Biochemist: What surface does the binder cover on this bacterial TPM domain-containing protein?
The target sequence is MSGAKQFFNQQQQQEILAAIQKAESLTSGEIRLHLEDHCKGDPFQRGLALFAKLKMHTTAEKNGVLFYLAVVDHKFAIIADEGIHQKVPEGFWDAIKDGMREQFMQAEFLKGLIDGITAAGQQLGAHFPRQSNDKNELSDEISFGNEN
The starting minibinder, 76 residues long, is QRRREREEFRAFLREVRERARRFKKEGGGNKEEALEFLIRASAQLRRITDDPEFKSEFWKVLSAYYKIYFFTFDFQ

This is the structural model for those sequences.
């Protein structure tokens, strides 16, 4: 029984981190991924609690995006703040969600996550370009339900 | 059991809507307080019901007031 920390091998985790870092390099927005085994409650309640815990709501431009995956319960969520949601085209998040669902149904979890993160990053970069004075050291690490 | 659950949920949702309107009317600006309220309200919802339709209705209402957007799916 693999846990969330073993769902992606080390190289796959590095690829996800690189995608997040590339996306965030272009924007003042935040992208985080949270992996855990079981979704406590439901994805709405859990995603909201994690959005708060990871301080995704504290960006000045309300442009935080959280990707959530419960690997044993097989639940997925994207949680987007108001600022980025108001800027993306109509149906943008639904298109990402549907594309990721198709990949996940084919067990292409890595490709699905990287594609979704990259698409979110392009919109964040287009609407909230990174300013030279926006350099904060923010964690891009994959968040796990079990912290080491 | 189900009828009592529905009545309790509707009373709960009315209280949540009223508190959400007050947050919005008062400038809507303290996102931290709004988020803390949502977390507490979602925990209270879990004590009232596990019904997916009631949960979906709850989140639909709250996303309209607190402007946090969710896109979810199950996979297997």
């Amino acid at each position: 029984m693999s846990g969330a920390k073993q769902f992606f091998n080390q190289q796959q985790q590095q690829e996800i981190l690189a995608a997040i870092q590339k996306a965030e390099s272009l924007t003042s927005g935040e992208i985080r991924l949270h992996l855990e085994d079981h979704c406590k409650g439901d994805p709405f309640q859990r995603g909201l609690a994690l959005f708060a815990k990871l301080k995704m709501h504290t960006t000045a431009e309300k442009n935080g995006v959280l990707f959530y995956l419960a690997v044993v319960d097989h639940k997925f969520a994207i949680i987007a703040d108001e600022g980025i949601h108001q800027k993306v085209p109509e149906g943008f998040w639904d298109a990402i969600k549907d594309g990721m669902r198709e990949q996940f149904m084919q067990a292409e979890f890595l490709k699905g996550l990287i594609d979704g993160i990259t698409a979110a990053g392009q919109q964040l970069g287009a609407h909230f370009p990174r300013q030279s004075n926006d350099k904060n050291e923010l964690s891009d690490e994959i968040s796990f339900g079990n912290e080491n | 059991q189900r009828r009592r659950e529905r009545e309790e949920f509707r009373a709960f949702l009315r209280e949540v809507r009223e508190r959400a309107r007050r947050f919005k009317k008062e400038g809507g600006g303290n996102k931290e307080e709004a988020l803390e309220f949502l977390i507490r309200a979602s925990a209270q919802l879990r004590r009232i019901t596990d019904d997916p339709e009631f949960k979906s209705e709850f989140w639909k209402v709250l996303s309209a007031y607190y402007k946090i957007y969710f896109f979810t799916f199950d996979f297997q």

Structural biologist: It covers an exposed strand edge and the helices on either side. The binder's strand pairs with target F76, I78 and A80, while its second and third helices lie across the face bearing target F44, L48 and H57. All structures and binding effects here are computed, not measured.

Biochemist: What happens with K31R and T72V?

Structural biologist: Binder K31 forms a salt bridge with target D81, and binder T72 rests against target F44 and A77. The variant is a better predicted binder and becomes the parent. R31 keeps the bridge and hydrogen-bonds to the target's H57 backbone, though it sits near the like-charged K62. V72 adds target P43, and a methyl probably suits this nonpolar patch better than a hydroxyl. Either mutation could be responsible.

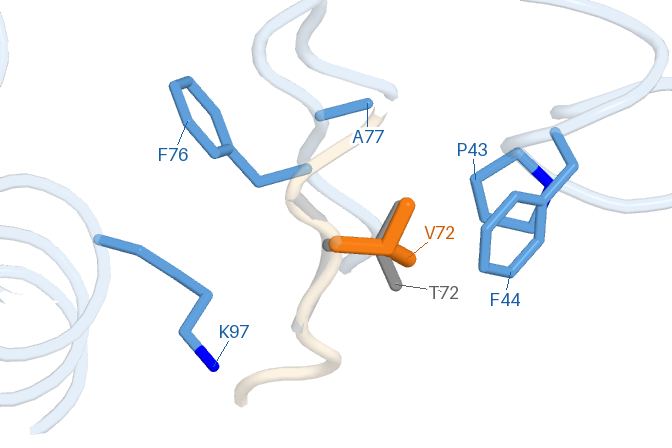
T72V among target P43, F44 and A77, with the old side chain gray, the new one orange and target residues blue. Here and below, any dashes link polar atoms that lie close in one sampled model; the description keeps to bonds found in a majority of the models.

Biochemist: And A43G with F71Q?

Structural biologist: Binder A43 only grazes target Q45, whereas the F71 ring lies against target H85, W93, D94 and K97. The modelled interface deteriorates, so the parent stays. Q71 keeps the backbone bond to target I78 but loses the ring's contacts, and binder F73 slips off target M100 and F104. I suspect the missing ring, although glycine may also loosen the helix.

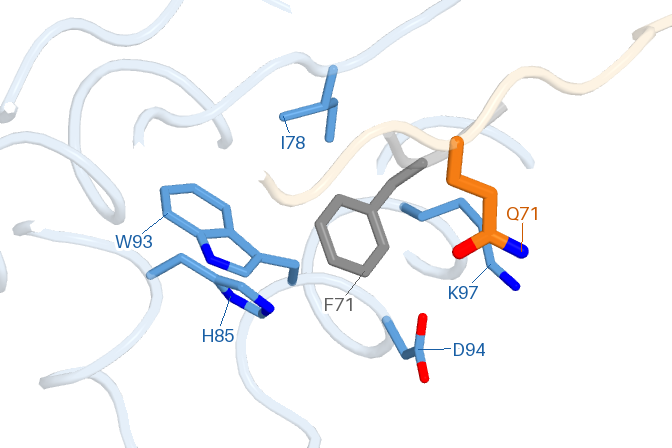
F71Q beside target H85, W93, D94 and K97.

Biochemist: What about S42T and F73I?

Structural biologist: Binder S42 touches target Q45, and F73 nestles among target F76, K97, M100, R101 and F104. The predicted effect is strongly negative, and the variant cannot be placed reliably. Isoleucine may fill that pocket poorly, but threonine's branched side chain is also less comfortable in a helix.

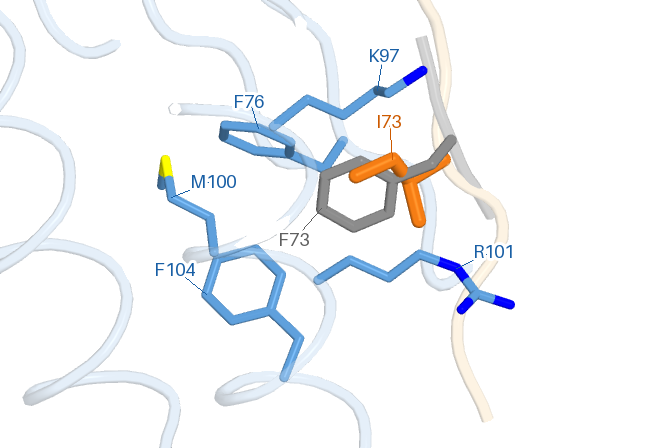
F73I with target F76, K97, M100, R101 and F104.

Biochemist: How do E32L and F70Y fare?

Structural biologist: Binder E32 hydrogen-bonds to target H57, and F70 sits against target F44, L48 and I79. This variant underperforms badly in silico, with no trustworthy binding geometry. Leucine cannot make that hydrogen bond, and tyrosine brings a hydroxyl to a greasy site, but their effects cannot be separated.

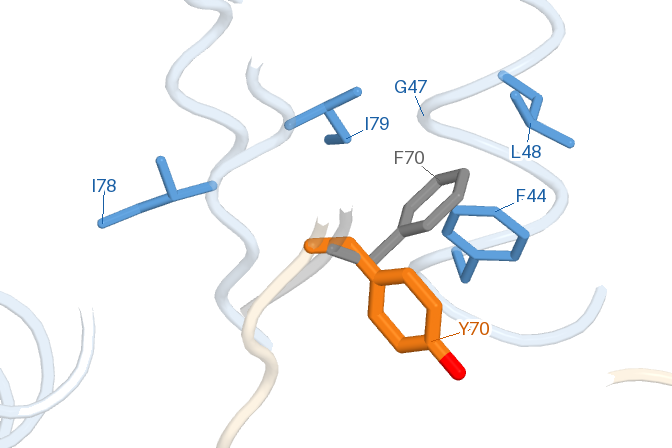
F70Y near target F44, L48 and I79.

Biochemist: Suppose the only mutation is E32R.

Structural biologist: That reverses the charge of the binder's partner for target H57. It is predicted to be neutral, and the parent keeps E32. Arginine merely brushes H57, so the hydrogen bond seems dispensable.

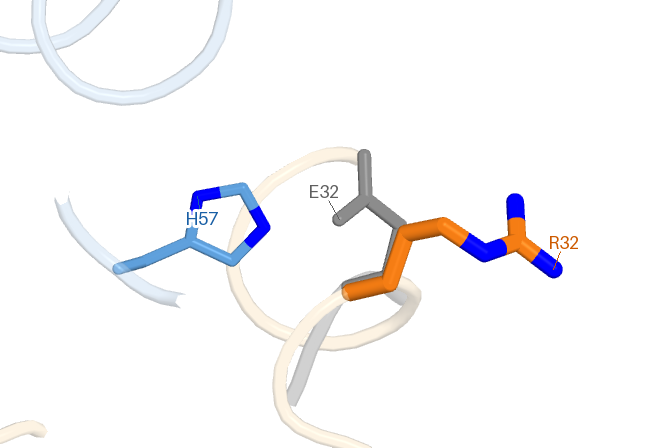
E32R next to target H57.

Biochemist: What does V72M do?

Structural biologist: Binder V72 contacts target P43, F44 and A77. The methionine variant is a poorer predicted binder. It meets the same residues, while binder W59 loses target L48. A compact, beta-branched residue probably fits this strand position better than a long, flexible one.

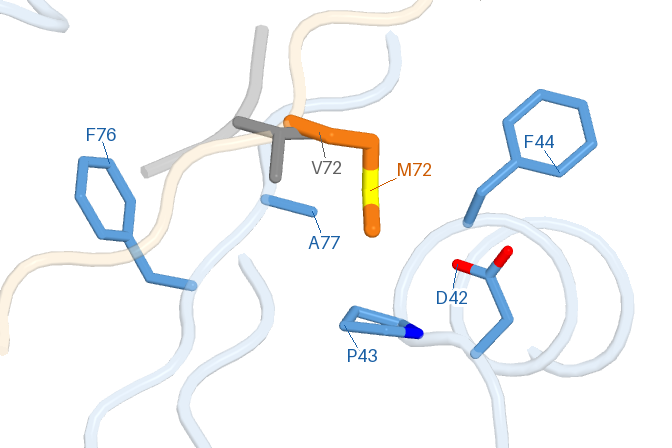
V72M against target P43, F44 and A77.

Biochemist: And F71W together with F75H?

Structural biologist: Binder F71 occupies the site by target H85 and W93, while F75 is surrounded by target L69, H74, K75, F76, F104 and F109. The pair is predicted to be severely deleterious, and no dependable complex emerges. Tryptophan could be too bulky, or histidine too polar for its largely hydrophobic pocket.

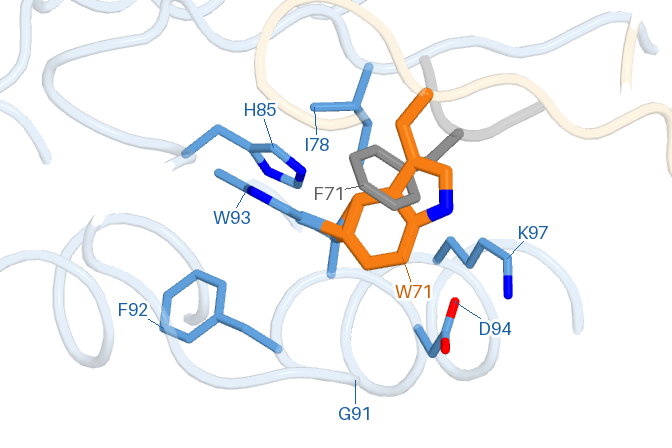
F71W with target H85, W93, D94 and K97.

Biochemist: How about E32Y and F71Y?

Structural biologist: These replace the binder's hydrogen bond to target H57 and its phenyl ring beside target W93. The predicted effect is negative. Y32 hardly reaches H57, while Y71 preserves the ring contacts and adds a hydrogen bond to target H85. Those contacts do not readily explain the decline.

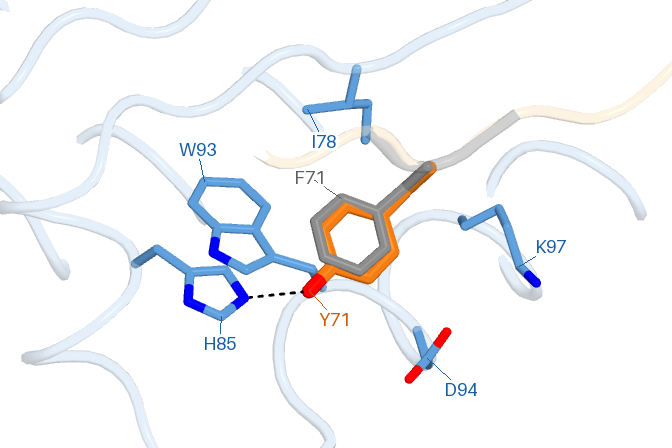
F71Y near target H85, W93 and K97.

Biochemist: What comes of E32K with I68V?

Structural biologist: Binder E32 bonds to target H57, and I68, in the loop before the strand, leans on target F51. The variant underperforms in silico. K32 finds no lasting partner, and V68 loses F51, only skimming target I79, A80 and D81. Since arginine is tolerated at 32, the shortened residue 68 is the likelier cause, though it is not isolated.

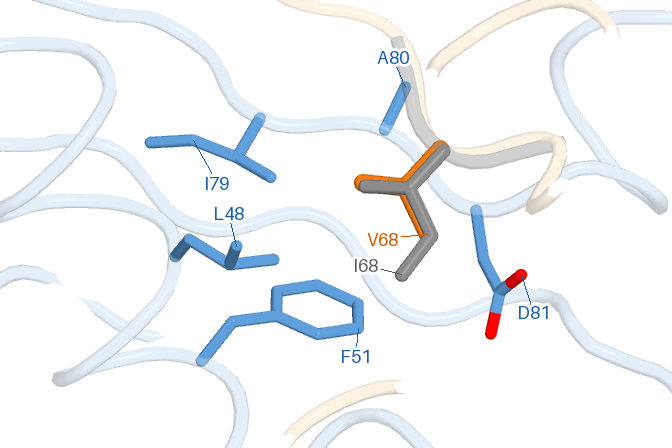
I68V with target F51, I79, A80 and D81.

Biochemist: What does F71Q do by itself?

Structural biologist: It removes the binder's ring from target H85, W93, D94 and K97, and the modelled interface deteriorates. Glutamine still touches W93 and K97 and hydrogen-bonds to D94, but loses H85. A polar bond apparently cannot replace a broad aromatic face here.

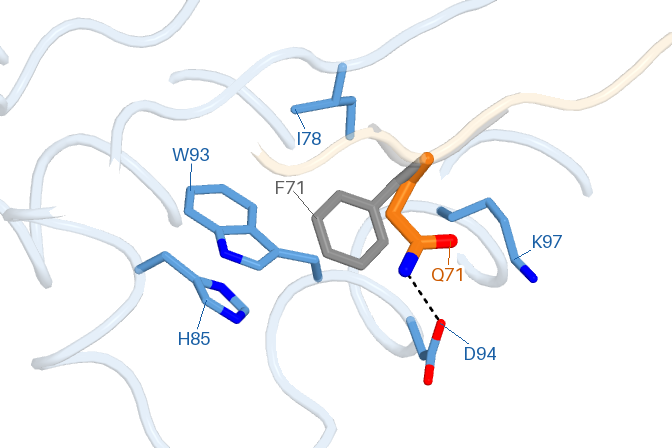
F71Q with target H85, W93, D94 and K97.

Biochemist: Take R31Q and E32F.

Structural biologist: Binder R31 engages target D81, K62 and the H57 backbone, and E32 also bonds to H57. This is a far poorer predicted binder, whose position on the target is uncertain. Changing both charged residues at once may disturb this end of the helix, but the cause is unresolved.

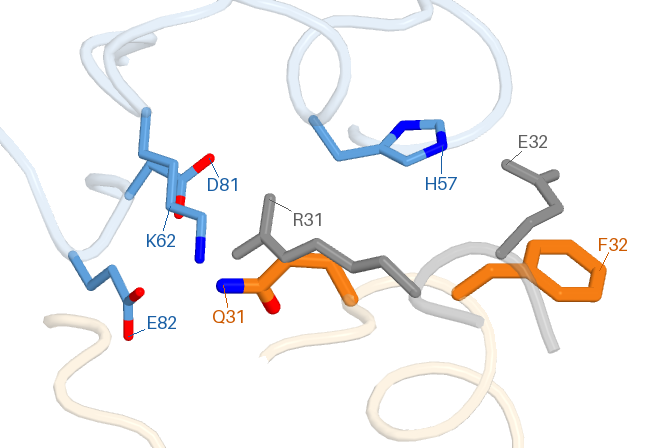
R31Q and E32F near target H57, K62 and D81.

Biochemist: And K67G?

Structural biologist: Binder K67 lies against target E82, and their backbones share a hydrogen bond. The mutation is predicted to be beneficial, and this variant becomes the parent. G67 keeps the backbone bond, and binder D74 settles closer against target K75. Glycine may let the loop enter the strand with less strain, while the lysine side chain apparently offers little.

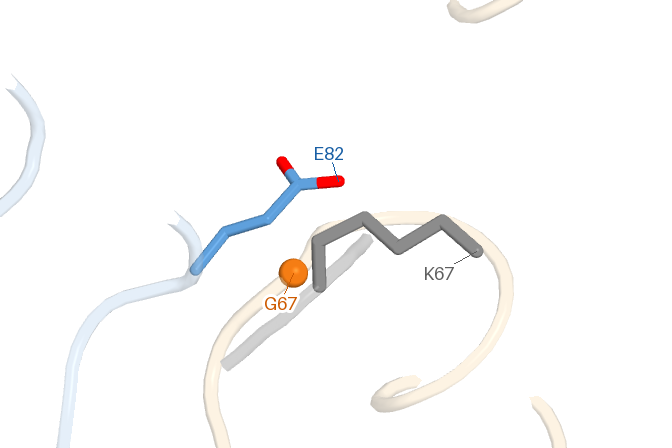
K67G beside target E82.

Biochemist: What about L35I?

Structural biologist: In this parent, binder L35 touches target H57. The predicted effect is negligible, so leucine stays. Isoleucine keeps that contact, although binder I68 loses target F51. Either hydrophobic shape seems acceptable.

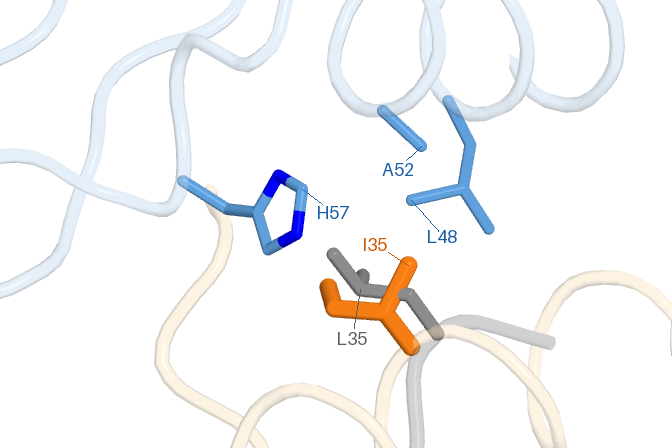
L35I near target L48, A52 and H57.

Biochemist: How does F71Y behave alone?

Structural biologist: Binder F71 now rests on target H85, W93 and D94. The variant performs about equally in silico, and F71 is retained. Tyrosine keeps those contacts, reaches target K97 and hydrogen-bonds to H85, perhaps only repaying the cost of taking its hydroxyl out of water. This points toward E32Y in the earlier pairing, though the parent differs.

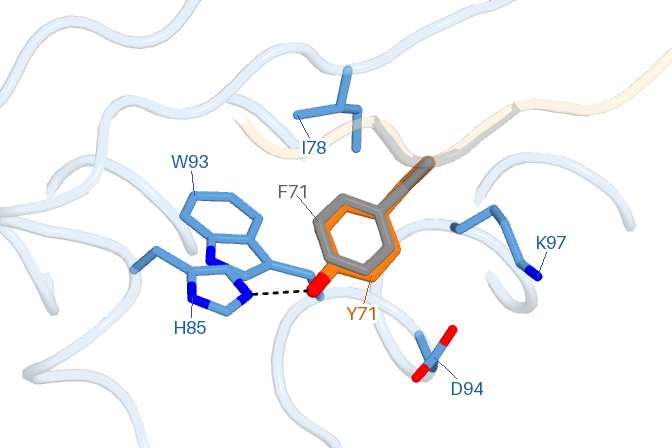
F71Y among target H85, W93, D94 and K97.

Biochemist: And Y69F with F70Y?

Structural biologist: Binder Y69 lies along target E82 and H85, with a backbone bond to A80, and F70 contacts target F44, L48 and I79. The predicted effect is negative. Both new rings keep those partners, but binder R46 loses a hydrogen bond to target Q45, and D74 eases away from target K75. A hydroxyl at 70 may be unwelcome, consistent with the other F70Y variant, yet losing the one at 69 could also matter.

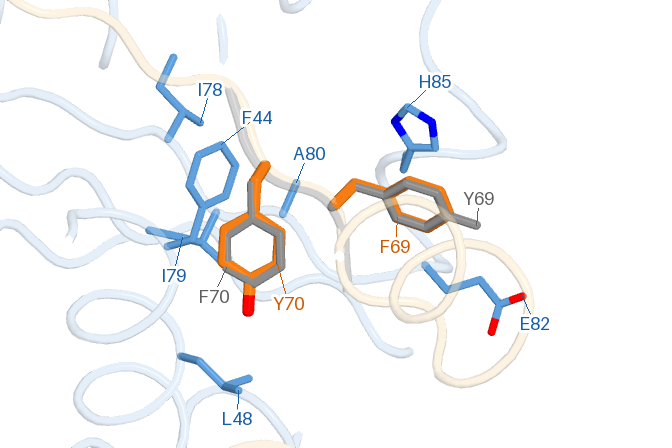
Y69F and F70Y with target F44, L48, I79, E82 and H85.

Biochemist: What happens with R31V and F70L?

Structural biologist: Binder R31 bridges to target D81 and touches H57 and K62, while F70 covers target F44, L48 and I79. The result is a poorer predicted binder. V31 contacts target A52 and H57 instead, and L70 trades target L48 for G47. Binder I68 picks up L48, but L35, I39 and S42 each lose a contact. The smaller residue at 70 may unsettle the helix above it, though V31 could contribute.

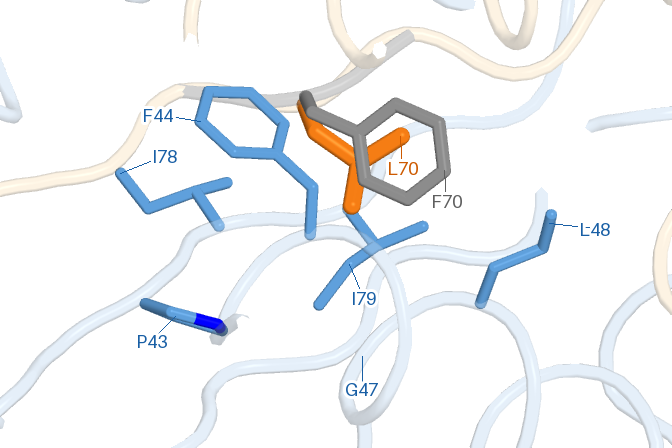
F70L near target F44, G47, L48 and I79.

Biochemist: How about R46T and I68E?

Structural biologist: Binder R46 touches target G41 and hydrogen-bonds to Q45, and I68 meets target F51. The modelled interface deteriorates sharply, leaving no credible docked arrangement. Glutamate would put a charge near hydrophobic F51 and acidic D81, which seems unfavorable, but threonine also lacks arginine's reach.

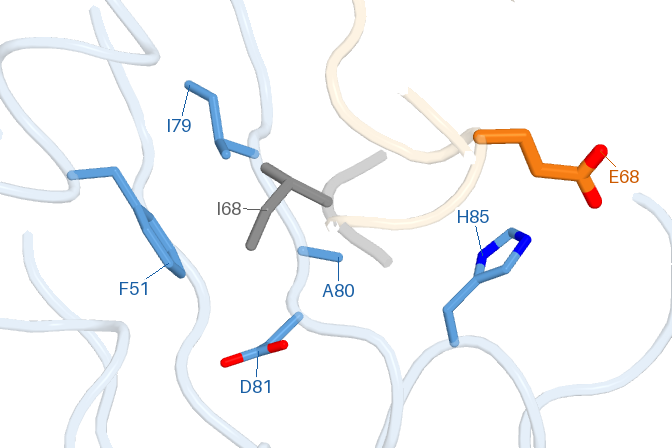
I68E, overlaid on the parent's pose, with target F51, I79 and D81.

Biochemist: And R31S with W59R?

Structural biologist: Binder R31 pairs with target D81, close to the positive K62, and W59 spreads over target F44, Q45 and L48. The variant outperforms the parent in silico and replaces it. S31 only just reaches target H57, and R59 retains F44 alone. Binder F58 gains F44 and binder K55 closes on target D42, while binder S42 and R46 loosen from Q45. Repacking of the third helix or relief of repulsion from K62 might help, but the contacts do not settle it.

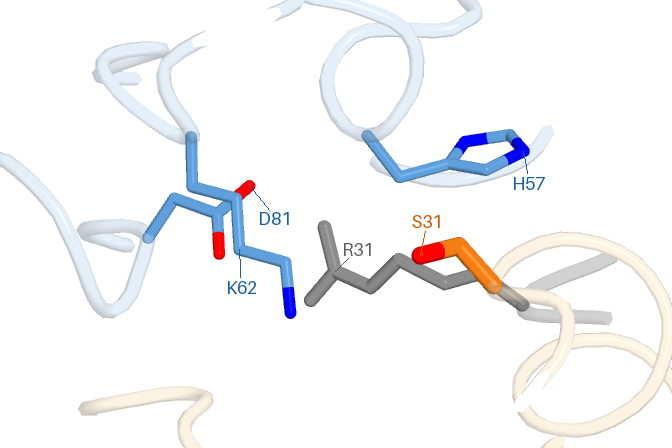
R31S near target H57, K62 and D81.

Biochemist: Which design comes out best overall?

Structural biologist: That one, carrying K31S, W59R, K67G and T72V relative to the start. It is a far better predicted binder than the starting design, with a confidently modelled interface.
Its sequence is QRRREREEFRAFLREVRERARRFKKEGGGNSEEALEFLIRASAQLRRITDDPEFKSEFRKVLSAYYGIYFFVFDFQ

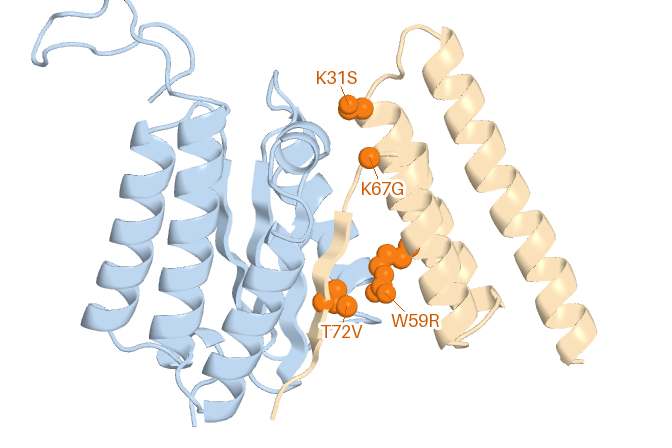
The final complex, with the target pale blue, the binder pale orange and side chains that differ from the start as orange spheres.

Biochemist: So what does this target want from a binder?

Structural biologist: The predictions favor backbone pairing along target H74 to E82, with hydrophobic side chains on both faces of the binder's strand. Binder 71 wants phenylalanine or tyrosine against target H85 and W93, and 72 a compact residue such as valine by target P43 and F44. Glycine is favored over lysine at 67. The best design keeps I68, Y69 and phenylalanines at 70, 73 and 75, though these are changed only in paired mutations.

On the binder's helices, L35, L38 and I39 cover the target's L48 to H57 face, F58 and R59 meet target F44, and K55 pairs with target D42. Neither a salt bridge from 31 nor tryptophan at 59 appears essential, and 32 tolerates arginine. The predictions argue against glutamine at 71 and methionine at 72 and, less certainly, against hydrophobic residues at 32, a shorter or charged residue at 68, and smaller or more polar replacements at 70, 73 and 75.